# Nanobody substitutions against a Eubacteriales HEAT repeat protein

The surface this nanobody covers is a patchwork of helices and loops, rich in charged side chains and dotted with tyrosines. It belongs to a HEAT repeat protein from Eubacteriales, and the sequence shown may be just one domain.

Target: MSKIVSKEVQEFVDNRLDKGFFESNPLKQMSAYRIMDITFSVDAMDEQIYKELPEDKKKQIKEENKIAENEEDIDKLYNMLRKELNPSTIEIIANKLMKHKEMIVPRMLESLKRSGNDCFVESSARILIKAEDNYSKAIAAILSEIKYPYTKAVMCYVLGKIGNEEYIQTLYNQFISFKKNYKDDEYSEGPLLGLYELKRKYEF

Starting nanobody: QVQLVESGGGLVQPGGRLRLSCAASGFIFGRYFMQWYRQSPGTERELVAAISRSGDGTDYGDSVKGRFTISRDNAKTTVYLEMNSLKPEDTATYYCSASNRFGTYWGRGTQVTVSS

The predicted pose of the binder on its target:
Amino acid sequence: MSKIVSKEVQEFVDNRLDKGFFESNPLKQMSAYRIMDITFSVDAMDEQIYKELPEDKKKQIKEENKIAENEEDIDKLYNMLRKELNPSTIEIIANKLMKHKEMIVPRMLESLKRSGNDCFVESSARILIKAEDNYSKAIAAILSEIKYPYTKAVMCYVLGKIGNEEYIQTLYNQFISFKKNYKDDEYSEGPLLGLYELKRKYEF
Amino acid sequence: QVQLVESGGGLVQPGGRLRLSCAASGFIFGRYFMQWYRQSPGTERELVAAISRSGDGTDYGDSVKGRFTISRDNAKTTVYLEMNSLKPEDTATYYCSASNRFGTYWGRGTQVTVSS
């Protein structure tokens, strides 16, 4: 039961995600991991980064947060995810939206099937990763229905980040599919980083 | 130094067409989502169009969907907004933006006025 991958998948993992991959610091290769900018998975309120921002940018962030804090209309809050937002603003919106998770999460998953808006996709990914409930099964269920390759790549990363061993084959299959269908390595980086996250968490 | 310079605005009659350009410099263009926003006096900036880093995915504000087209040319480090079937309510200052994990950079804007 603990070994649920084919020999082909195990060989890929052993060769591609070997000791050398783990010994290299992915943060030092940020350009190679564009689709999942390493700081996207870091808390938005990193004090050192915030302190180094220009004062007009700090003021912009505070004003954006205030708008989100004062907005009570759930549809308006949801639609704000389509705009460029600072990570602290996304967190405020997420806290409000997820009080209605039984309505919001199904809506978000449907939106992710069709969305080509990187801001929405990345904000949704952040929300799903940080959620109290685990949505890996629901994400896996929609993966084949996602229209845009970037959205699918991001959801593969989320699946690796919050999922378990049962998704190893799914991520491998998606990696192969991206490598076959696109010359741009950025899409295949999604499932690759997803596999990396699973390998960090599980023995395989 | 990040710089975003919009151009192509102007006065146009209802039903007319404009093409806005946003020339970008001072950053690795392919790493950035690019967006167009617009703002009329007394209103908040509203999202007009967005384009993914690779150009594969797009999104549009409800009021412009079907009439406007965003595109990017990574070789020229430029984002475009093709505006068709323009209406008086499209009158606004149009802003280009580029964003990453540290925040959003804004252009100075270009005025679009739709009037007979």
């Amino acid at each position: 039961m603990s070994k649920i991958v084919s020999k082909e998948v195990q060989e890929f993992v052993d060769n591609r995600l070997d000791k050398g991959f783990f010994e290299s610091n992915p943060l030092k290769q940020m350009s190679a991991y564009r689709i999942m900018d390493i700081t996207f998975s870091v808390d938005a309120m990193d004090e050192q980064i915030y302190k180094e921002l220009p004062e007009d940018k700090k003021k912009q962030i505070k004003e954006e947060n205030k708008i989100a804090e004062n907005e009570e209309d759930i549809d308006k809050l949801y639609n704000m995810l389509r705009k460029e937002l600072n990570p602290s603003t996304i967190e405020i919106i997420a806290n409000k939206l997820m009080k209605h998770k039984e309505m919001i999460v199904p809506r978000m998953l449907e939106s992710l099937k069709r969305s080509g808006n990187d801001c929405f996709v990345e904000s949704s990914a952040r929300i799903l990763i940080k959620a109290e409930d685990n949505y890996s099964k629901a994400i896996a269920a929609i993966l084949s229905e996602i229209k845009y390759p970037y959205t699918k790549a991001v959801m593969c990363y989320v699946l690796g980040k919050i999922g378990n061993e049962e998704y190893i084959q799914t991520l491998y299959n998606q990696f192969i599919s991206f490598k076959k269908n696109y010359k741009d390595d950025e899409y295949s980086e999604g499932p690759l980083l997803g596999l990396y996250e699973l390998k960090r968490k599980y023995e395989f | 130094q990040v710089q975003l310079v919009e151009s192509g605005g102007g006065l146009v009659q209802p039903g007319g067409r404009l093409r806005l350009s946003c020339a970008a410099s001072g950053f690795i263009f392919g790493r950035y989502f690019m967006q167009w926003y617009r703002q009329s006096p007394g209103t908040e900036r509203e999202l007009v169009a967005a384009i993914s880093r690779s150009g594969d995915g797009t999104d549009y504000g409800d009021s412009v969907k079907g009439r406007f087209t965003i595109s990017r040319d990574n070789a020229k480090t430029t984002v475009y907004l093709e505006m068709n079937s323009l209406k008086p309510e499209d009158t606004a200052t149009y802003y280009c933006s580029a964003s990453n994990r540290f925040g959003t950079y804004w252009g100075r804007g270009t005025q679009v006025t739709v009037s007979s």

Residues are numbered sequentially along each chain, without an antibody numbering scheme. Every structure and effect described here comes from computational prediction, not measurement. Each variant is built on, and compared with, the best design so far, called the working design.

## 1. Arg53 to Lys

Predicted binding is essentially unchanged when Arg53 in the nanobody's CDR2 becomes Lys. Arginine forms a salt bridge with target Glu122 but lies against the like-charged target Arg34. Lysine gives up both contacts and pairs with target Glu186, apparently an even trade. Arg53 stays.

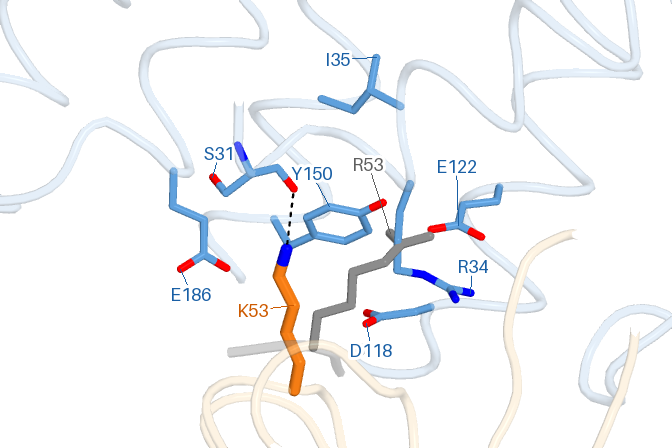
Arg53 to Lys near target Arg34, Glu122 and Glu186, with the old side chain gray, the new one orange and target residues blue. Each close-up shows one of several predicted models, with close polar atoms joined by dashes; the discussion ignores those that don't recur across predictions.

## 2. Ser54 to Arg

Changing Ser54 in CDR2 to Arg leaves predicted affinity about level. Arginine keeps serine's hydrogen bond to target Tyr187, packs against it and adds salt bridges to target Asp184 and Glu186. The cost of desolvating charges and ordering a long side chain may cancel the gain. Ser54 is kept.

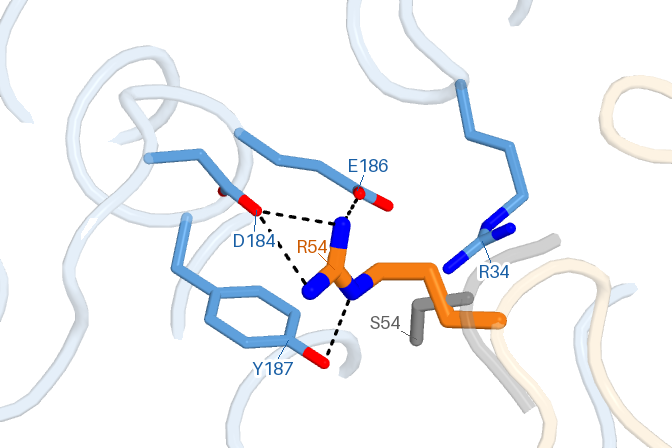
Ser54 to Arg with target Asp184, Glu186 and Tyr187.

## 3. Gly57 to Lys

With Lys replacing Gly57 in CDR2, the nanobody is far less likely to bind, by the model. Glycine only grazes target Gly116 and Tyr148, and the variant has no reliable placement. The site may lack room for a side chain, or the loop may need glycine's backbone freedom. Gly57 remains.

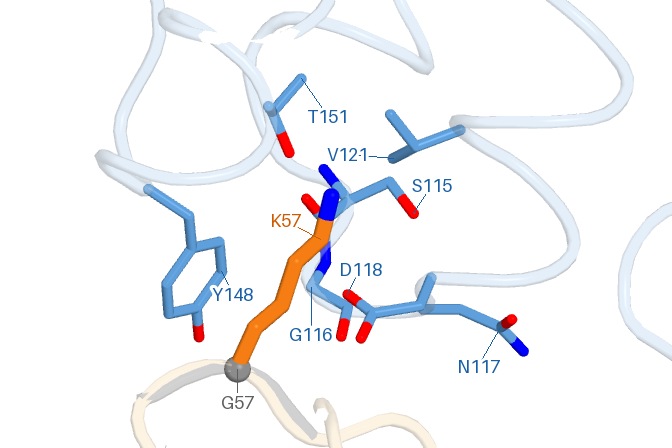
Gly57 to Lys, overlaid on the earlier pose, near target Gly116 and Tyr148.

## 4. Arg101 to Gly

Substituting Gly for Arg101 in CDR3 is predicted to strengthen binding. Arginine packs against target Asp37 and forms a salt bridge with it, whereas glycine just brushes target Glu84. The lost contacts do not explain the gain, though a more flexible CDR3 might settle more easily. Gly101 enters the working design.

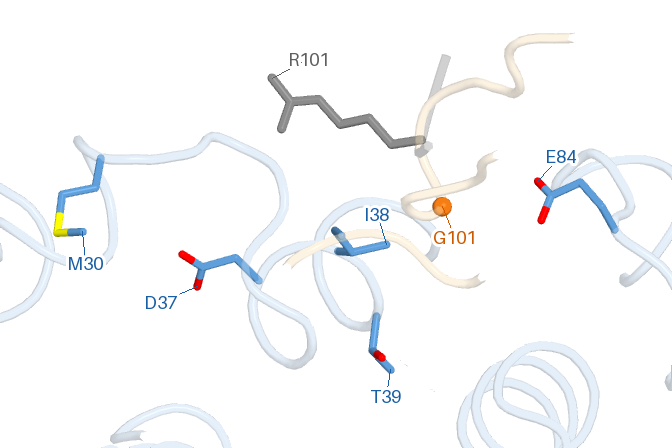
Arg101 to Gly with target Asp37 and Glu84.

## 5. Gly57 to Asp

Asp in place of the nanobody's Gly57 makes predicted binding much weaker. The light touch on target Gly116 and Tyr148 gives way to a complex the model cannot place with confidence. Since both charges fare badly, the sign of the charge is unlikely to be the issue. The substitution is dropped.

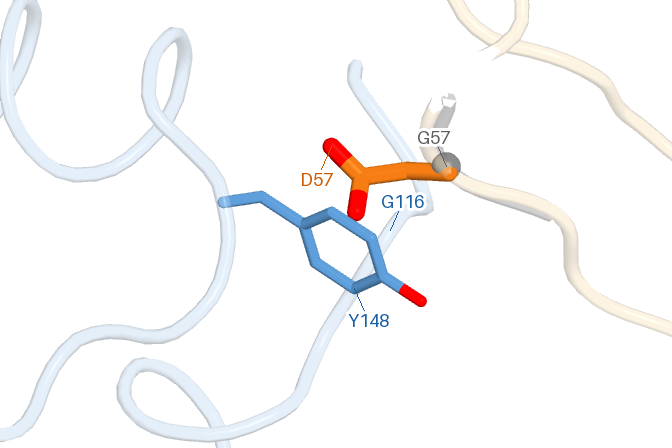
Gly57 to Asp, overlaid on the earlier pose, beside target Gly116 and Tyr148.

## 6. Gly57 to Asn

Changing the same glycine to Asn is also predicted to diminish binding sharply. Even a neutral side chain beside target Gly116 and Tyr148 leaves the pose uncertain, which points toward size or backbone geometry. The working design keeps Gly57.

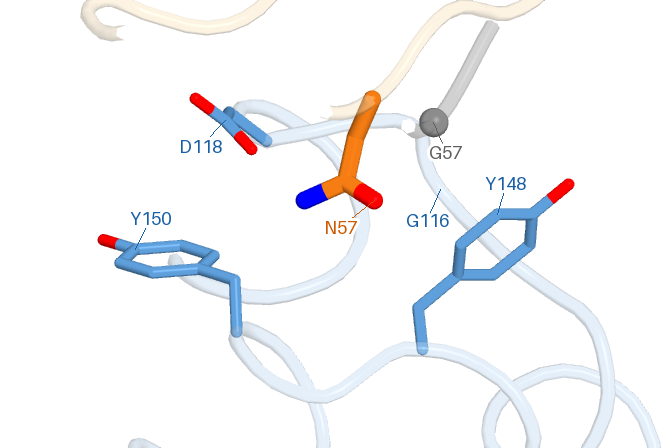
Gly57 to Asn with target Gly116, Asp118, Tyr148 and Tyr150.

## 7. Phe33 to Pro

Predicted affinity is much higher when Phe33 in CDR1 becomes Pro. Phenylalanine rests on target Asn117, Asp118 and Cys119, while proline sits against target Arg34 and Asp118, and the pose shifts. Nanobody Gln35 now packs on target Glu84 and hydrogen-bonds to its backbone, and nanobody Arg53 gains packing on target Tyr150. The compact, rigid ring probably lets the whole face seat better. Pro33 is carried forward.

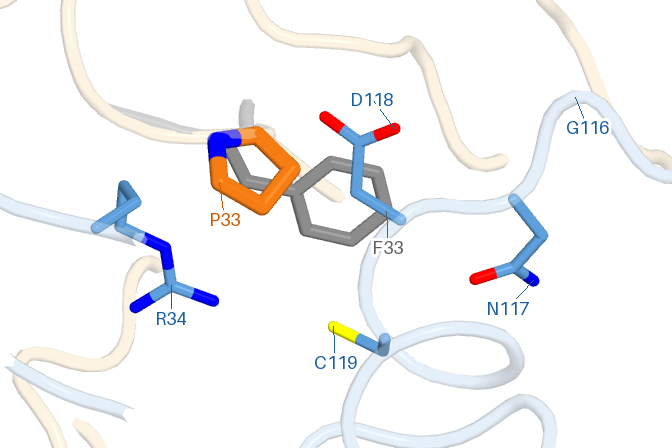
Phe33 to Pro with target Arg34, Asn117, Asp118 and Cys119.

## 8. Asp56 to Tyr

Replacing Asp56 in CDR2 with Tyr is predicted to weaken binding greatly. Aspartate packs against target Tyr148 in the current pose, but tyrosine makes only glancing contact with target Tyr148 and Tyr187. The larger ring seems to find no snug fit, despite its aromatic neighbors. Asp56 stays.

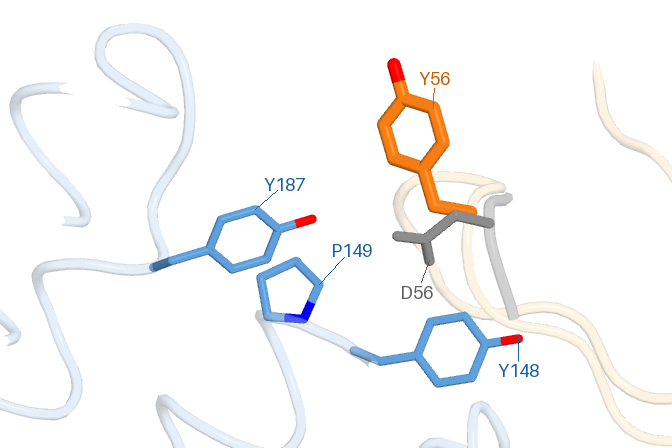
Asp56 to Tyr with target Tyr148, Pro149 and Tyr187.

## 9. Ser97 to Glu

The variant with Glu for Ser97 in CDR3 is much less likely to bind, by the model. Serine hydrogen-bonds to target Glu84, and with glutamate no dependable pose emerges. Replacing a small donor with a longer acid next to another acid plausibly brings both crowding and repulsion. Ser97 is retained.

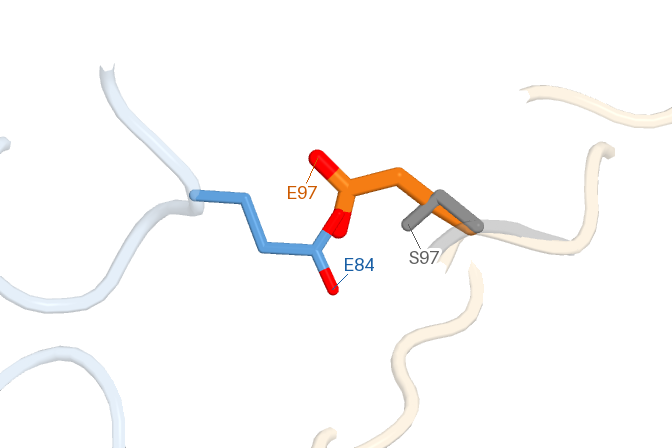
Ser97 to Glu, overlaid on the earlier pose, beside target Glu84.

## 10. Tyr32 to Thr

Swapping Tyr32 in CDR1 for Thr makes little difference to predicted binding. Tyrosine only skims target Arg34 and Asp37, and threonine has no consistent target contact, so this position appears peripheral. The working design keeps Tyr32.

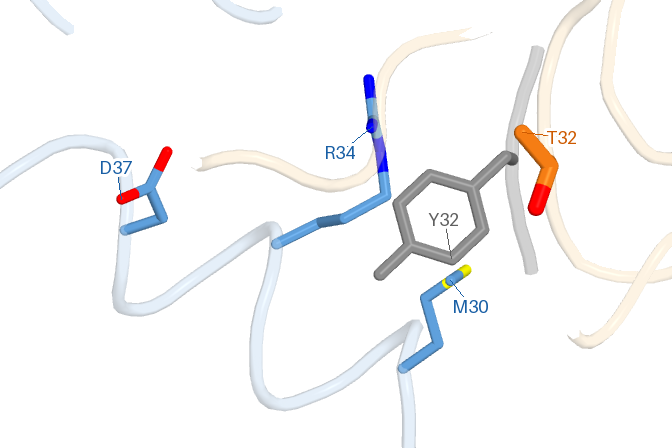
Tyr32 to Thr near target Met30, Arg34 and Asp37.

## 11. Asp59 to Leu

Predicted affinity is far lower once Asp59 in CDR2 becomes Leu. Aspartate forms a salt bridge with target Arg82, and both hydrogen-bonds to and packs against target Asn117. Leucine can supply neither polar interaction, and the model finds no convincing placement, suggesting that Asp59 is an anchor. It stays.

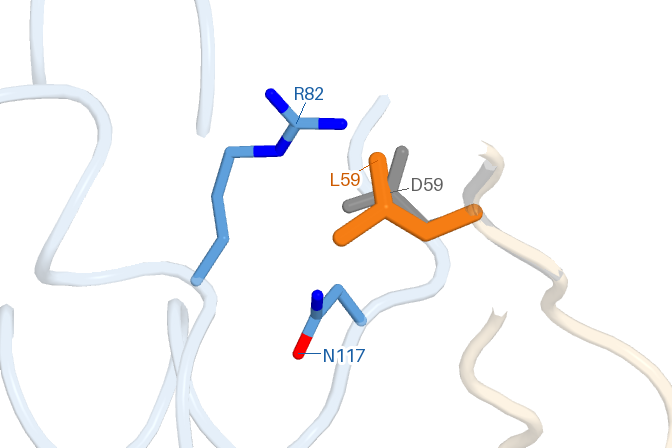
Asp59 to Leu, overlaid on the earlier pose, with target Arg82 and Asn117.

## 12. Pro33 to Asn

Changing the nanobody's Pro33 to Asn is predicted to diminish binding substantially. Asparagine keeps the contact with target Asp118 but trades target Arg34 for Cys119. Nanobody Gln35 loses its hydrogen bond to the target Glu84 backbone, while nanobody Arg53 and Tyr105 lose their packing on target Tyr150 and Lys57, respectively. Being smaller than phenylalanine is apparently not enough, and proline's shape or rigidity may be what counts. Pro33 remains.

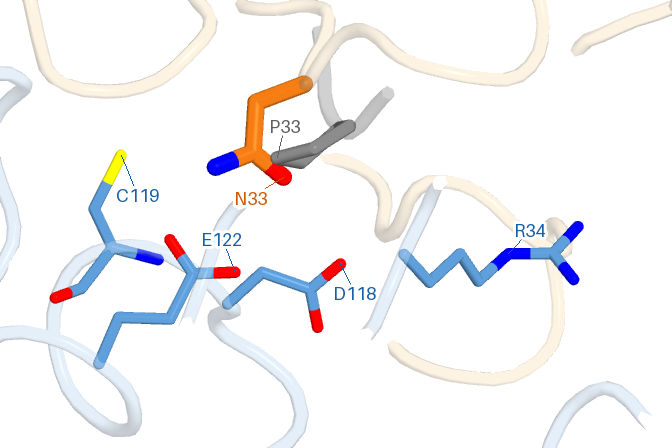
Pro33 to Asn with target Arg34, Asp118 and Cys119.

## 13. Arg53 to Tyr

Tyr in place of the nanobody's Arg53 is predicted to boost binding. By this stage arginine forms salt bridges with target Asp118 and Glu122 and a hydrogen bond to target Tyr150. Tyrosine gives these up, keeps the backbone hydrogen bond to Asp118 and the packing on Tyr150, and adds packing on target Glu186. Meanwhile, nanobody Asp56 exchanges its packing on target Tyr148 for a hydrogen bond to target Tyr187. A flat ring may suit this spot better than a flexible cation. Tyr53 joins the working design.

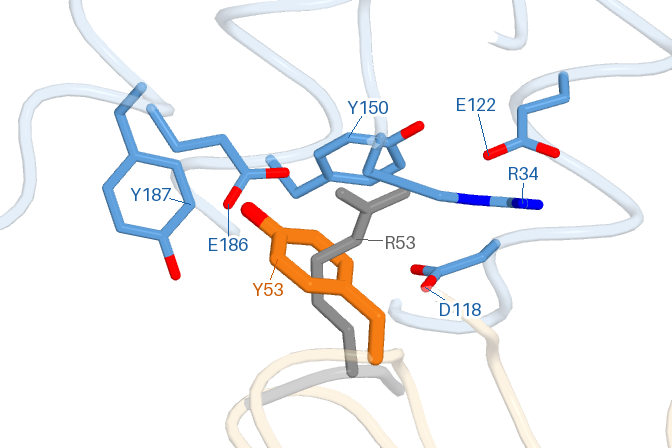
Arg53 to Tyr with target Asp118, Glu122, Tyr150 and Glu186.

## 14. Ser52 to Arg

Predicted binding is far weaker with Ser52 in CDR2 changed to Arg. Serine lightly touches target Gly116 and Asp118, and the variant yields no trustworthy pose. Although an acid is nearby, there is probably too little room for arginine. Ser52 is kept.

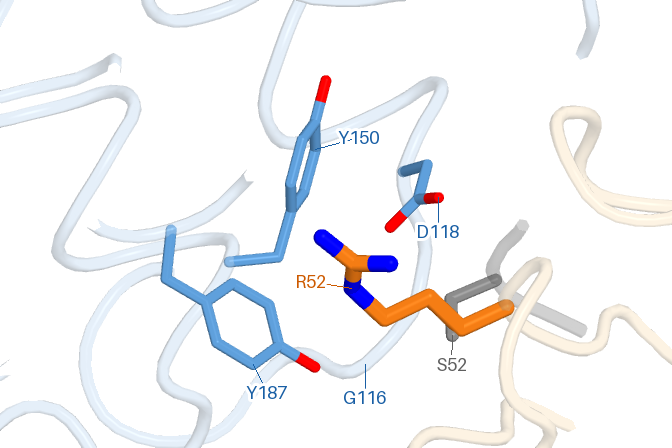
Ser52 to Arg with target Gly116, Asp118, Tyr150 and Tyr187.

## 15. Gly57 to Ser

Putting Ser at the nanobody's Gly57 makes predicted affinity much lower. Serine packs on target Gly116 and Tyr148, which glycine hardly touches, and hydrogen-bonds to the Gly116 backbone. Nanobody Gln35 and Ala98 also gain contacts with target Lys83 and Glu84, respectively. These additions do not account for the decline, but a loop conformation that needs glycine would fit all the substitutions here. Gly57 stays.

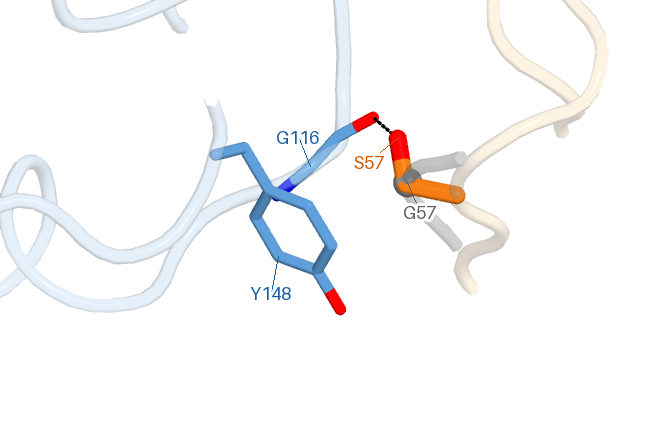
Gly57 to Ser beside target Gly116 and Tyr148.

## 16. Tyr53 to His

With His for the nanobody's Tyr53, the design is about as likely to bind, by the model. Histidine preserves tyrosine's contacts, adds packing on target Arg34 and Asp118, and forms new hydrogen bonds to target Asp118 and Glu186. Nanobody Arg31 gains contacts with target Ser31 and Ala32, and nanobody Gln35 with target Lys83, but nanobody Asp56 loses its bond to target Tyr187. Either ring seems to serve, and Tyr53 is retained.

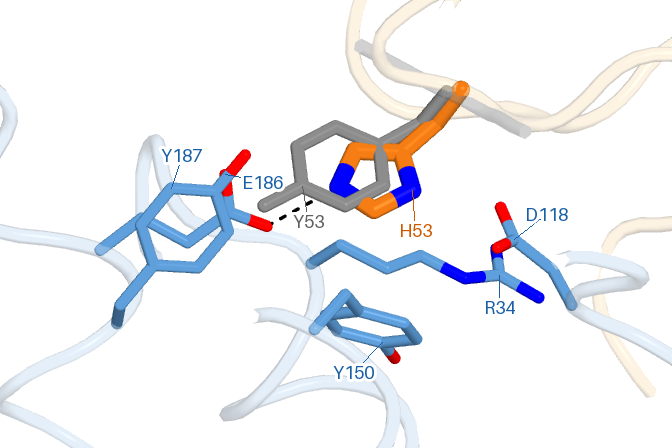
Tyr53 to His with target Arg34, Asp118, Tyr150 and Glu186.

## What the predictions favor

The best design combines Phe33 to Pro, Arg53 to Tyr and Arg101 to Gly. Its interface is modelled with confidence, and its predicted binding is much stronger than that of the starting nanobody.

Final nanobody: QVQLVESGGGLVQPGGRLRLSCAASGFIFGRYPMQWYRQSPGTERELVAAISYSGDGTDYGDSVKGRFTISRDNAKTTVYLEMNSLKPEDTATYYCSASNGFGTYWGRGTQVTVSS

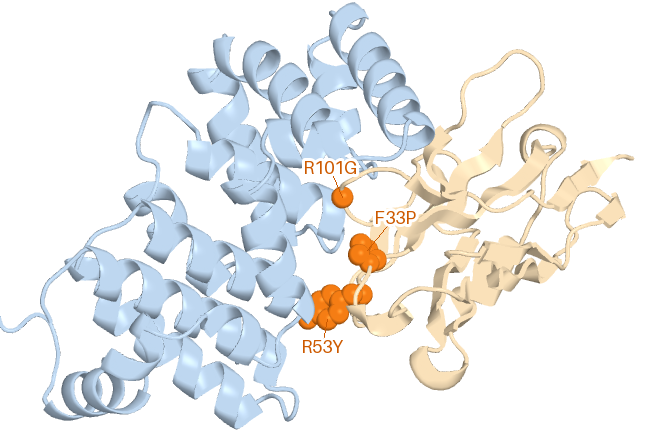
The final complex, with the target pale blue, the nanobody pale orange and side chains that differ from the start as orange spheres.

The target loop from Arg82 to Glu84 draws many partners. The predictions favor an acid at nanobody position 59, bridging target Arg82 and Asn117, and a small hydrogen-bond donor at 97 facing target Glu84. Nanobody Gln35, Tyr37, Leu47, Tyr60 and Ser99 also engage this loop, while Phe102, Thr104 and Tyr105 reach the target stretch from Ile49 to Gln60, though none of these positions is varied.

Elsewhere on the nanobody, the model prefers proline at 33 against target Arg34 and Asp118, an aromatic ring at 53 against target Tyr150 and Glu186, and glycine over arginine at 101. Small polar residues at 54 and 56 hydrogen-bond to target Tyr187, although 54 also tolerates arginine.

The predictions argue against replacing the nanobody's Gly57, adding bulk at 52 or 56, placing glutamate at 97 or making 59 hydrophobic. Extra salt bridges and hydrogen bonds do not reliably raise predicted affinity on this surface, where fit and loop shape appear to matter more.